Designing a minibinder against Xenopus laevis baculoviral IAP repeat-containing protein 5.1-A

Target, baculoviral IAP repeat-containing protein 5.1-A: MYSAKNRFVQAVQRLQDFKNMYDYDARLATFADWPFTENCKCTPESMAKAGFVHCPTENEPDVACCFFCLKELEGWEPDDDPWTEHSKRSANCGFLSLTKCVNDLTMEGFLRLEGDRIKSFYRKFSTVVLQYVEEEMTAATKRLLEYFSNQHHCSIDLDH

Starting binder: MKVSEEQIDVILEILEQAKKKVKENKDPLIVLHAILQAEFFFGDDDYDKIYEELIDSVKEGDDIDLEELMDKVIELVKEEKKLVEEKKN

Predicted complex (target, then binder):
Amino acid sequence: MYSAKNRFVQAVQRLQDFKNMYDYDARLATFADWPFTENCKCTPESMAKAGFVHCPTENEPDVACCFFCLKELEGWEPDDDPWTEHSKRSANCGFLSLTKCVNDLTMEGFLRLEGDRIKSFYRKFSTVVLQYVEEEMTAATKRLLEYFSNQHHCSIDLDH
Amino acid sequence: MKVSEEQIDVILEILEQAKKKVKENKDPLIVLHAILQAEFFFGDDDYDKIYEELIDSVKEGDDIDLEELMDKVIELVKEEKKLVEEKKN
């Protein structure tokens, strides 16, 4: 049931949803069911400060993903410091390299930052992106067309 | 994976839809995504030049002709298509 189009649409939806995760409070809100709240370094607040969002699965309640570089970490222990663990595993993360709040950036600074986030997406999901283009080529070949106004291609109009 | 002529046509359709959205919404992030998408498929330094042009326009605060930048991206991708067509001869 998982076509390359469907996987690509889901990946791009995450890219768009994670744009909202530049906001600390938005990241913090994802940790409502996070297992570590007391007597630990990896509190929801510390996880959110380090750029993580909570991405649990049914079998893995402690999966966290950086909204920016998309690094996923699991197997958290109470003494783990989220910032340290993130930087060890993703030393080139542009979020960790920020020296001021995102809200204090110029438009130039934000475009460069967002560009780096988008580059991380293409690096992480390159296989999904290439498979999607291949499937769209096959589908377009089979269509009678066309219309028109052209059908919307899913990759850019994922705000539906 | 090689990018075939048919795959380039799909990429061009995606870029034309982005241009339509830029016409409606004047959002430089649409152009940013289009540039980086094209750079991902083709890896040409010319896409970096368009990227820096976008950044410079925003930094200077001038009216940004985002449609013109989209046209530059689309034209570079059309040039990629011509190169693929020439290899078939």

All structures and effects on binding described here are a model's predictions, not measurements.

Round 1. The binder receives M1D and Q17L. Its terminal M1 rests on target L130, while Q17 in helix 1 has no stable partner. For this variant, binding probably stays about the same. Neither new residue engages the target, the binder shifts, and contacts with target F110, V129 and L130 lapse. M1 appears dispensable, but the starting design is retained.

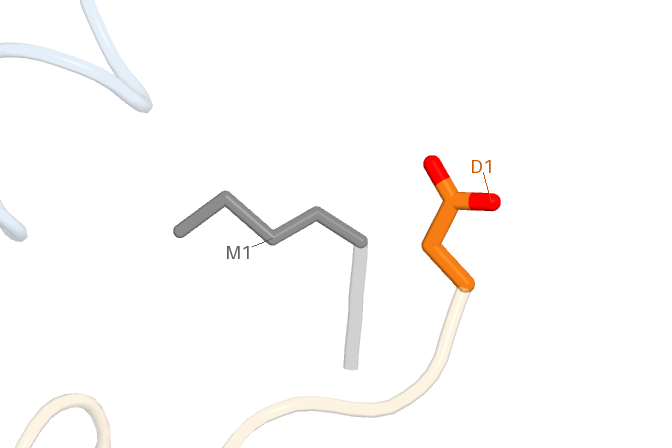
M1D, with the old side chain gray and the new orange; target residues, blue in close-ups, are too distant to appear here. Throughout, dashed lines are the polar contacts of just the one model drawn; the text counts only contacts that most of the models share.

Round 2. E6D, K20M and F41D come together. Binder E6 touches target M137, F41 in helix 2 touches target V133, and K20 has no lasting contact. Afterward, the binder is predicted to hold on more loosely than the best design so far. It cannot be placed reliably, perhaps because aspartate brings charge to a nonpolar patch.

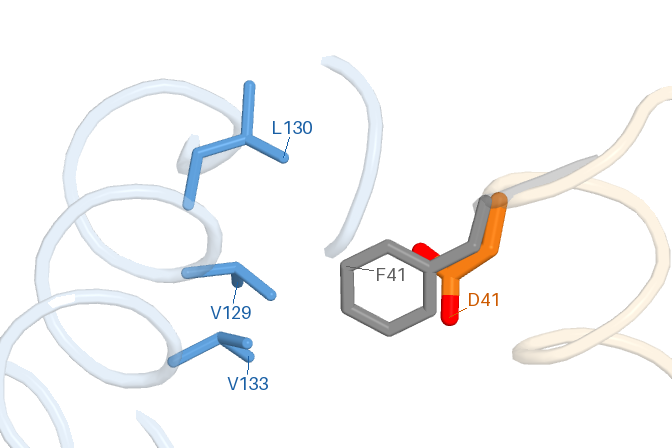
F41D overlaid on the earlier pose, beside target V129, L130 and V133.

Round 3. I14L alters a binder residue with no stable contact, and F40L replaces a ring lying against target Y122, S126, V129 and L130. The model estimates that the pair diminishes binding. No dependable arrangement emerges; leucine may cover this broad patch less well than phenylalanine.

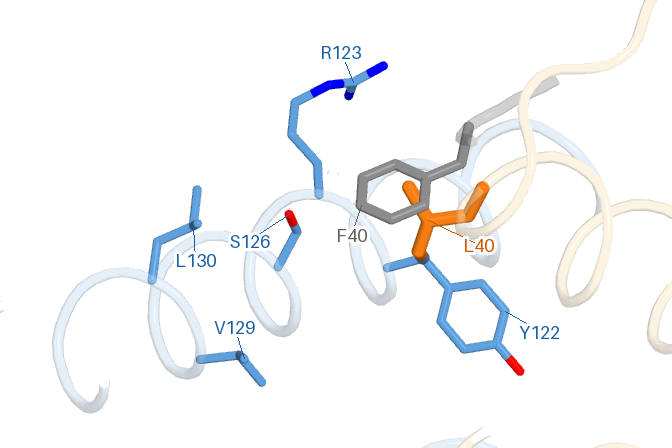
F40L among target Y122, R123, S126, V129 and L130.

Round 4. The substitutions are A18I and Y51W. Binder A18 has no regular partner, and Y51 in helix 3 grazes target L111 and R112. Together they make for a worse binder in the prediction. Its position is uncertain, though either larger side chain could crowd the binder's own helices.

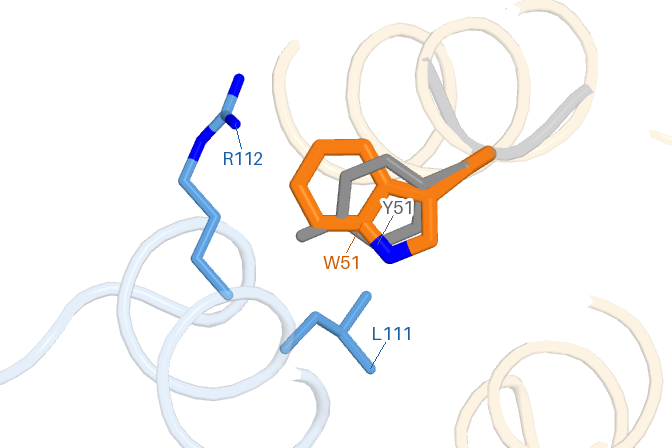
Y51W overlaid on the earlier pose, near target L111 and R112.

Round 5. H33A and Y51K replace a helix 2 histidine that meets target I118 and the tyrosine bordering target L111 and R112. Binding probably deteriorates. The model finds no convincing complex. Alanine may leave a gap, and lysine may repel target R112.

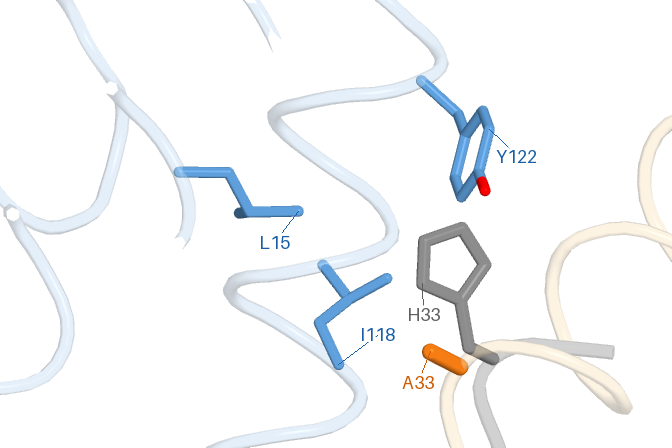
H33A with target L15, I118 and Y122.

Round 6. E39K and E52I remove two binder glutamates: E39 has no consistent contact, while E52 forms a salt bridge with target R112. The binder is expected to grip more loosely than the best design so far. Its placement is unresolved, but isoleucine cannot form that salt bridge, a plausible cost.

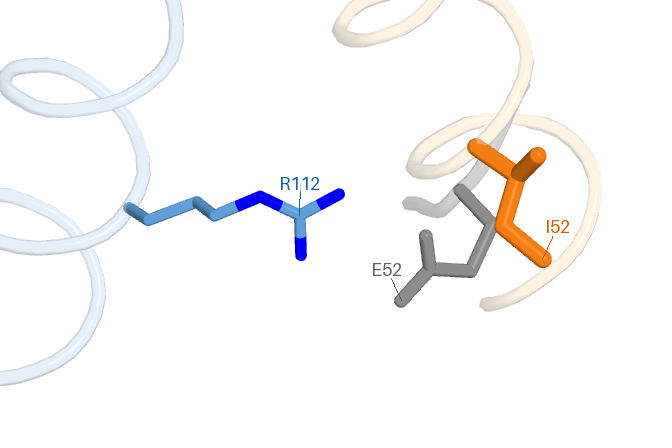
E52I opposite target R112.

Round 7. Y51K, at the fringe of target L111 and R112, returns with V58M, where the binder's valine nestles against target M107 and L111. The model estimates weaker binding. With no trustworthy structure, the cause could be lysine's charge, methionine's length or both.

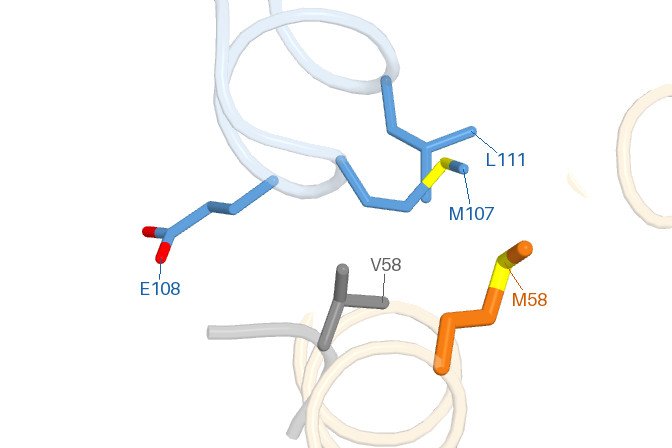
V58M beside target M107, E108 and L111.

Round 8. I55M and K59R both lie in binder helix 3. I55 contacts target E108, L111 and R112, and K59 leans on target E108. The pair makes for a far better predicted binder and is carried forward. M55 keeps the same partners, while R59 adds a salt bridge to target E108 despite lying near the positive target R112. Charge pairing and methionine's flexible fit may both contribute.

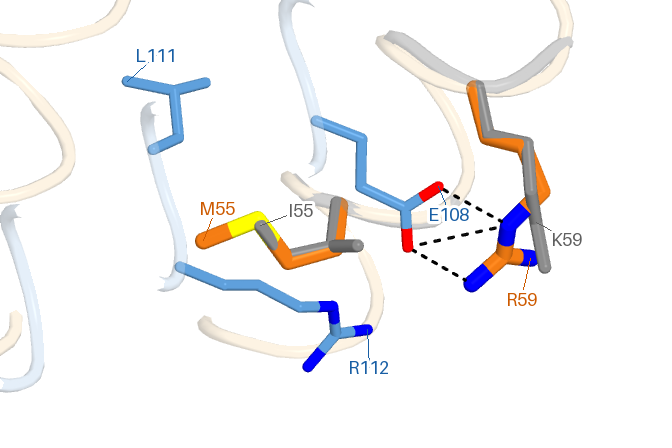
I55M and K59R with target E108, L111 and R112, the old binder overlaid on the new pose.

Round 9. Next come I14A, N25Q and L32A. In the best design so far, I14 meets target T141, K142 and L145, loop residue N25 has no firm contact, and L32 covers target L111 and G115. Binding probably deteriorates sharply. Both alanines keep only faint contacts, and Q25 skims target S149. Lost nonpolar packing seems to outweigh a new hydrogen bond from binder H33 to target Y122.

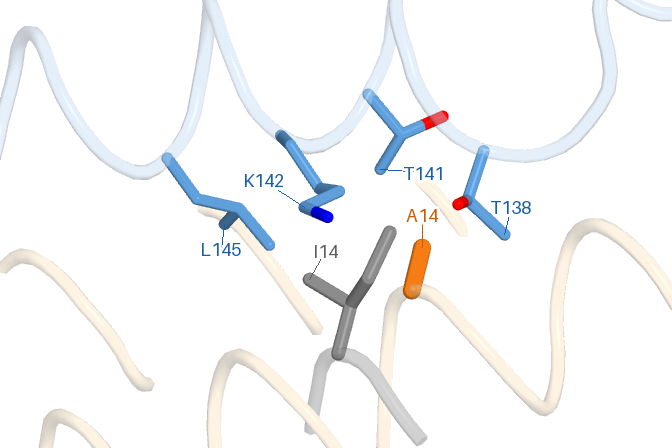
I14A near target T138, T141, K142 and L145.

Round 10. This round combines K21R, L36F and Y51I. Binder L36 sits against target G115, I118 and K119; K21 brushes target S149, and Y51 brushes target R112 and K119. The modelled hold is far looser than that of the best design so far. R21 and I51 lose their contacts, and F36 keeps its partners as the binder shifts. The ring may be too bulky where the helices approach at target G115.

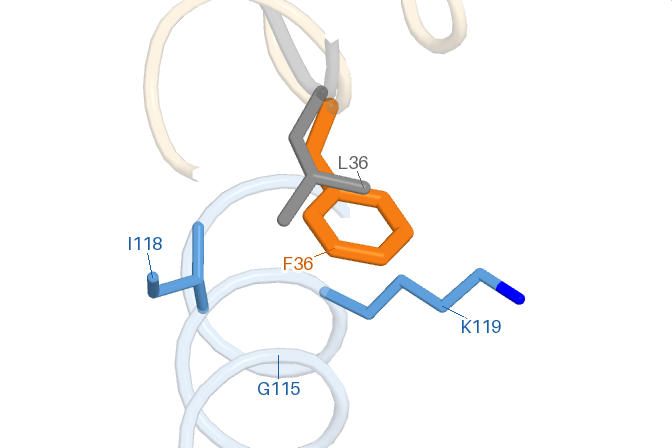
L36F facing target G115, I118 and K119.

Round 11. D27Y, P28L and L32D cluster around the start of binder helix 2. D27 has no stable partner, P28 touches target L111, and L32 touches target L111 and G115. The model estimates greatly diminished binding. It cannot settle on a complex, and burying aspartate against a nonpolar surface is a likely reason.

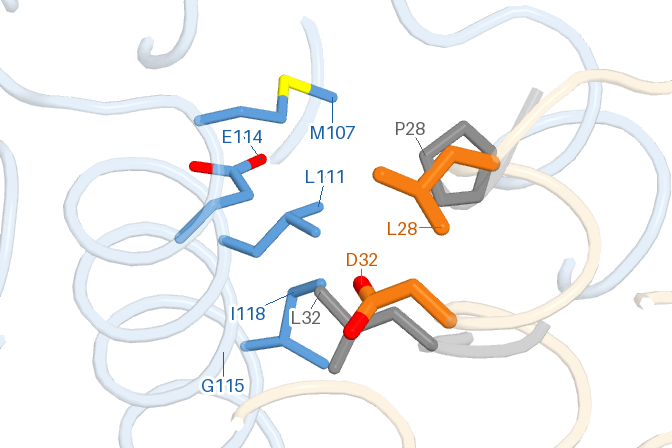
L32D and P28L overlaid on the earlier pose, with target M107, L111, E114, G115 and I118.

Round 12. E6Q and Q17K change two helix 1 residues that lack steady contacts in the best design so far. They make for a better computed binder, and both are kept. The binder repositions, with Q6 against target M137 and K17 just reaching target H160. A less negative helix may suit the acidic target stretch around E134 and E136.

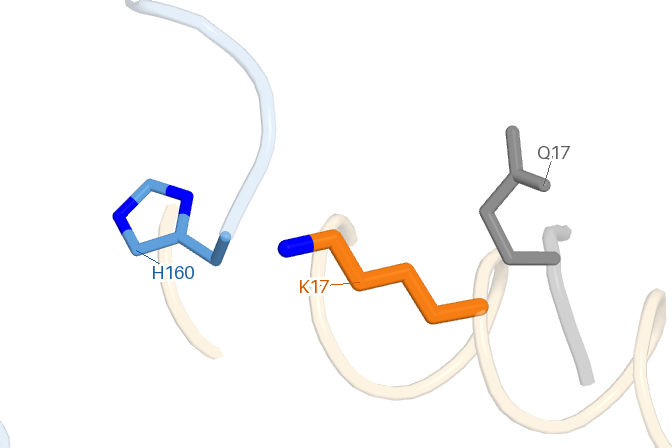
Q17K with target H160.

Round 13. The substitutions are I14M, P28I and L29F. Binder I14 now has no regular contact, while P28 and L29 both touch target L111. Binding probably improves greatly, and all three are carried forward. M14 reaches target Y132, I28 stays on target L111, and F29 spans target K19, F110, L111 and E114. Binder H33 and Q37 also gain hydrogen bonds to target Y122. Broader nonpolar coverage is a plausible explanation, though no single substitution can be credited.

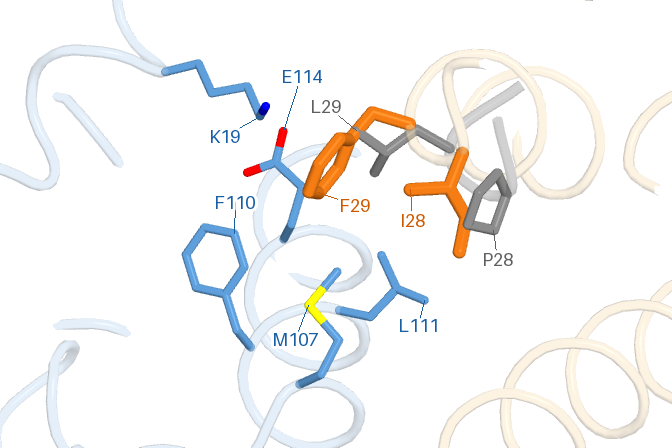
L29F and P28I with target K19, M107, F110, L111 and E114.

Round 14. Q7E, Q37R and K82E all alter charge. Binder Q7 touches target V133 and M137 and hydrogen-bonds to target E134, Q37 bonds to target Y122, and K82 in helix 4 has no lasting contact. The variant is predicted to hold about as tightly as the best design so far and is not adopted. E7 keeps its packing but loses the hydrogen bond, while R37 preserves the bond to target Y122. Both positions seem tolerant of these long polar replacements.

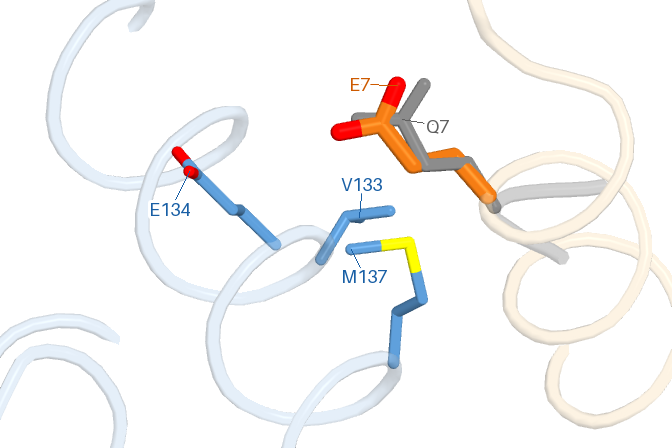
Q7E beside target V133, E134 and M137.

Round 15. I28L, H33F and F40I run along binder helix 2. I28 touches target L111, H33 hydrogen-bonds to target Y122, and F40 covers target Y122, S126, V129 and L130. The model estimates a large drop in binding. L28 adds target M107 and F33 adds target I118, but F33 cannot keep the hydrogen bond and I40 reaches only target Y122. Contacts with target K19 and Y132 also lapse, as does binder F41's with target V133. These losses apparently outweigh the gains, which include a bond from binder Q7 to the target L130 backbone.

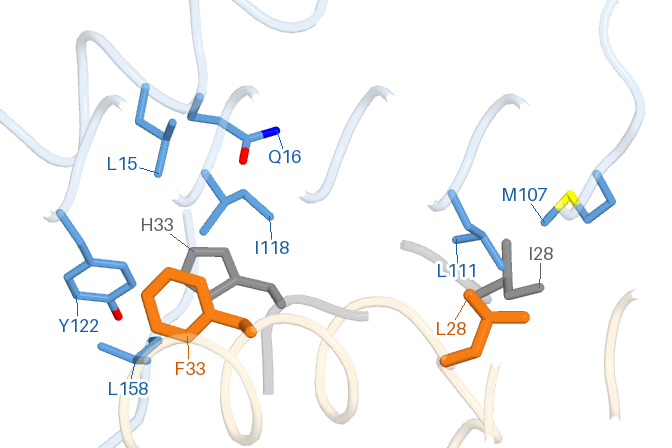
H33F and I28L with target residues including M107, L111, I118 and Y122.

Round 16. I28Q and E52P replace the binder's isoleucine on target L111 and its glutamate paired with target R112. They make for a far worse predicted binder. No reliable complex results. Proline cannot form the salt bridge and may distort helix 3, while polar glutamine is probably a poor match for leucine.

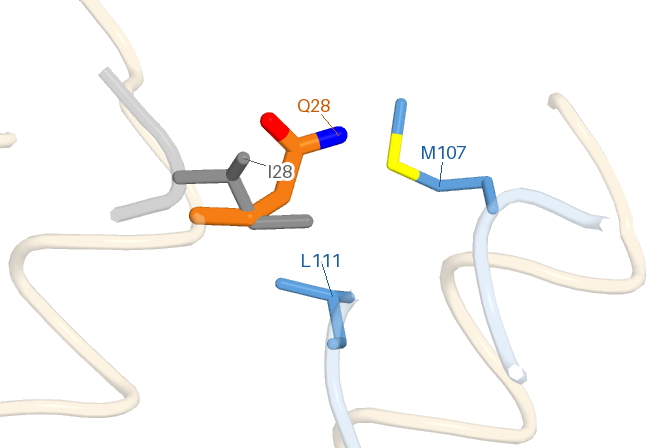
I28Q near target M107 and L111.

The best design overall comes from round 13. It carries E6Q, I14M, Q17K, P28I, L29F, I55M and K59R, has a confidently modelled interface, and is predicted to bind far better than the start.

Final binder: MKVSEQQIDVILEMLEKAKKKVKENKDIFIVLHAILQAEFFFGDDDYDKIYEELMDSVREGDDIDLEELMDKVIELVKEEKKLVEEKKN

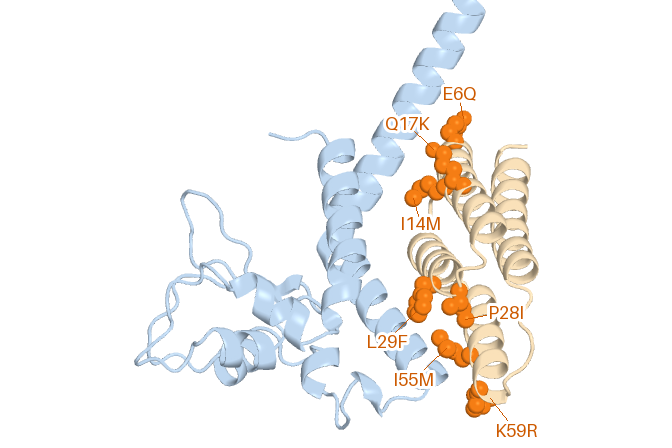
The final complex, with the target pale blue, the binder pale orange and side chains that differ from the start as orange spheres.

The predictions favor a binder that lays a nonpolar stripe along the target's helical surface. Binder helix 2 supplies most of it: isoleucine at 28 and an aromatic ring at 29 around target L111, leucines at 32 and 36 over target G115 and I118, and phenylalanines at 40 and 41 from target Y122 to V133. Positions 33 and 37 suit side chains that can hydrogen-bond to target Y122.

On helix 3, the predictions favor nonpolar M55 and V58 between two salt bridges, binder E52 to target R112 and binder R59 to target E108. On helix 1, they favor Q6, Q7 and V10 around target M137, and M14 on target Y132. They disfavor variants that shrink binder positions 32 or 40, enlarge 36, put aspartate at 32 or 41, or replace H33, Y51 or E52. Because every substitution is tested alongside others, each of these preferences remains an inference.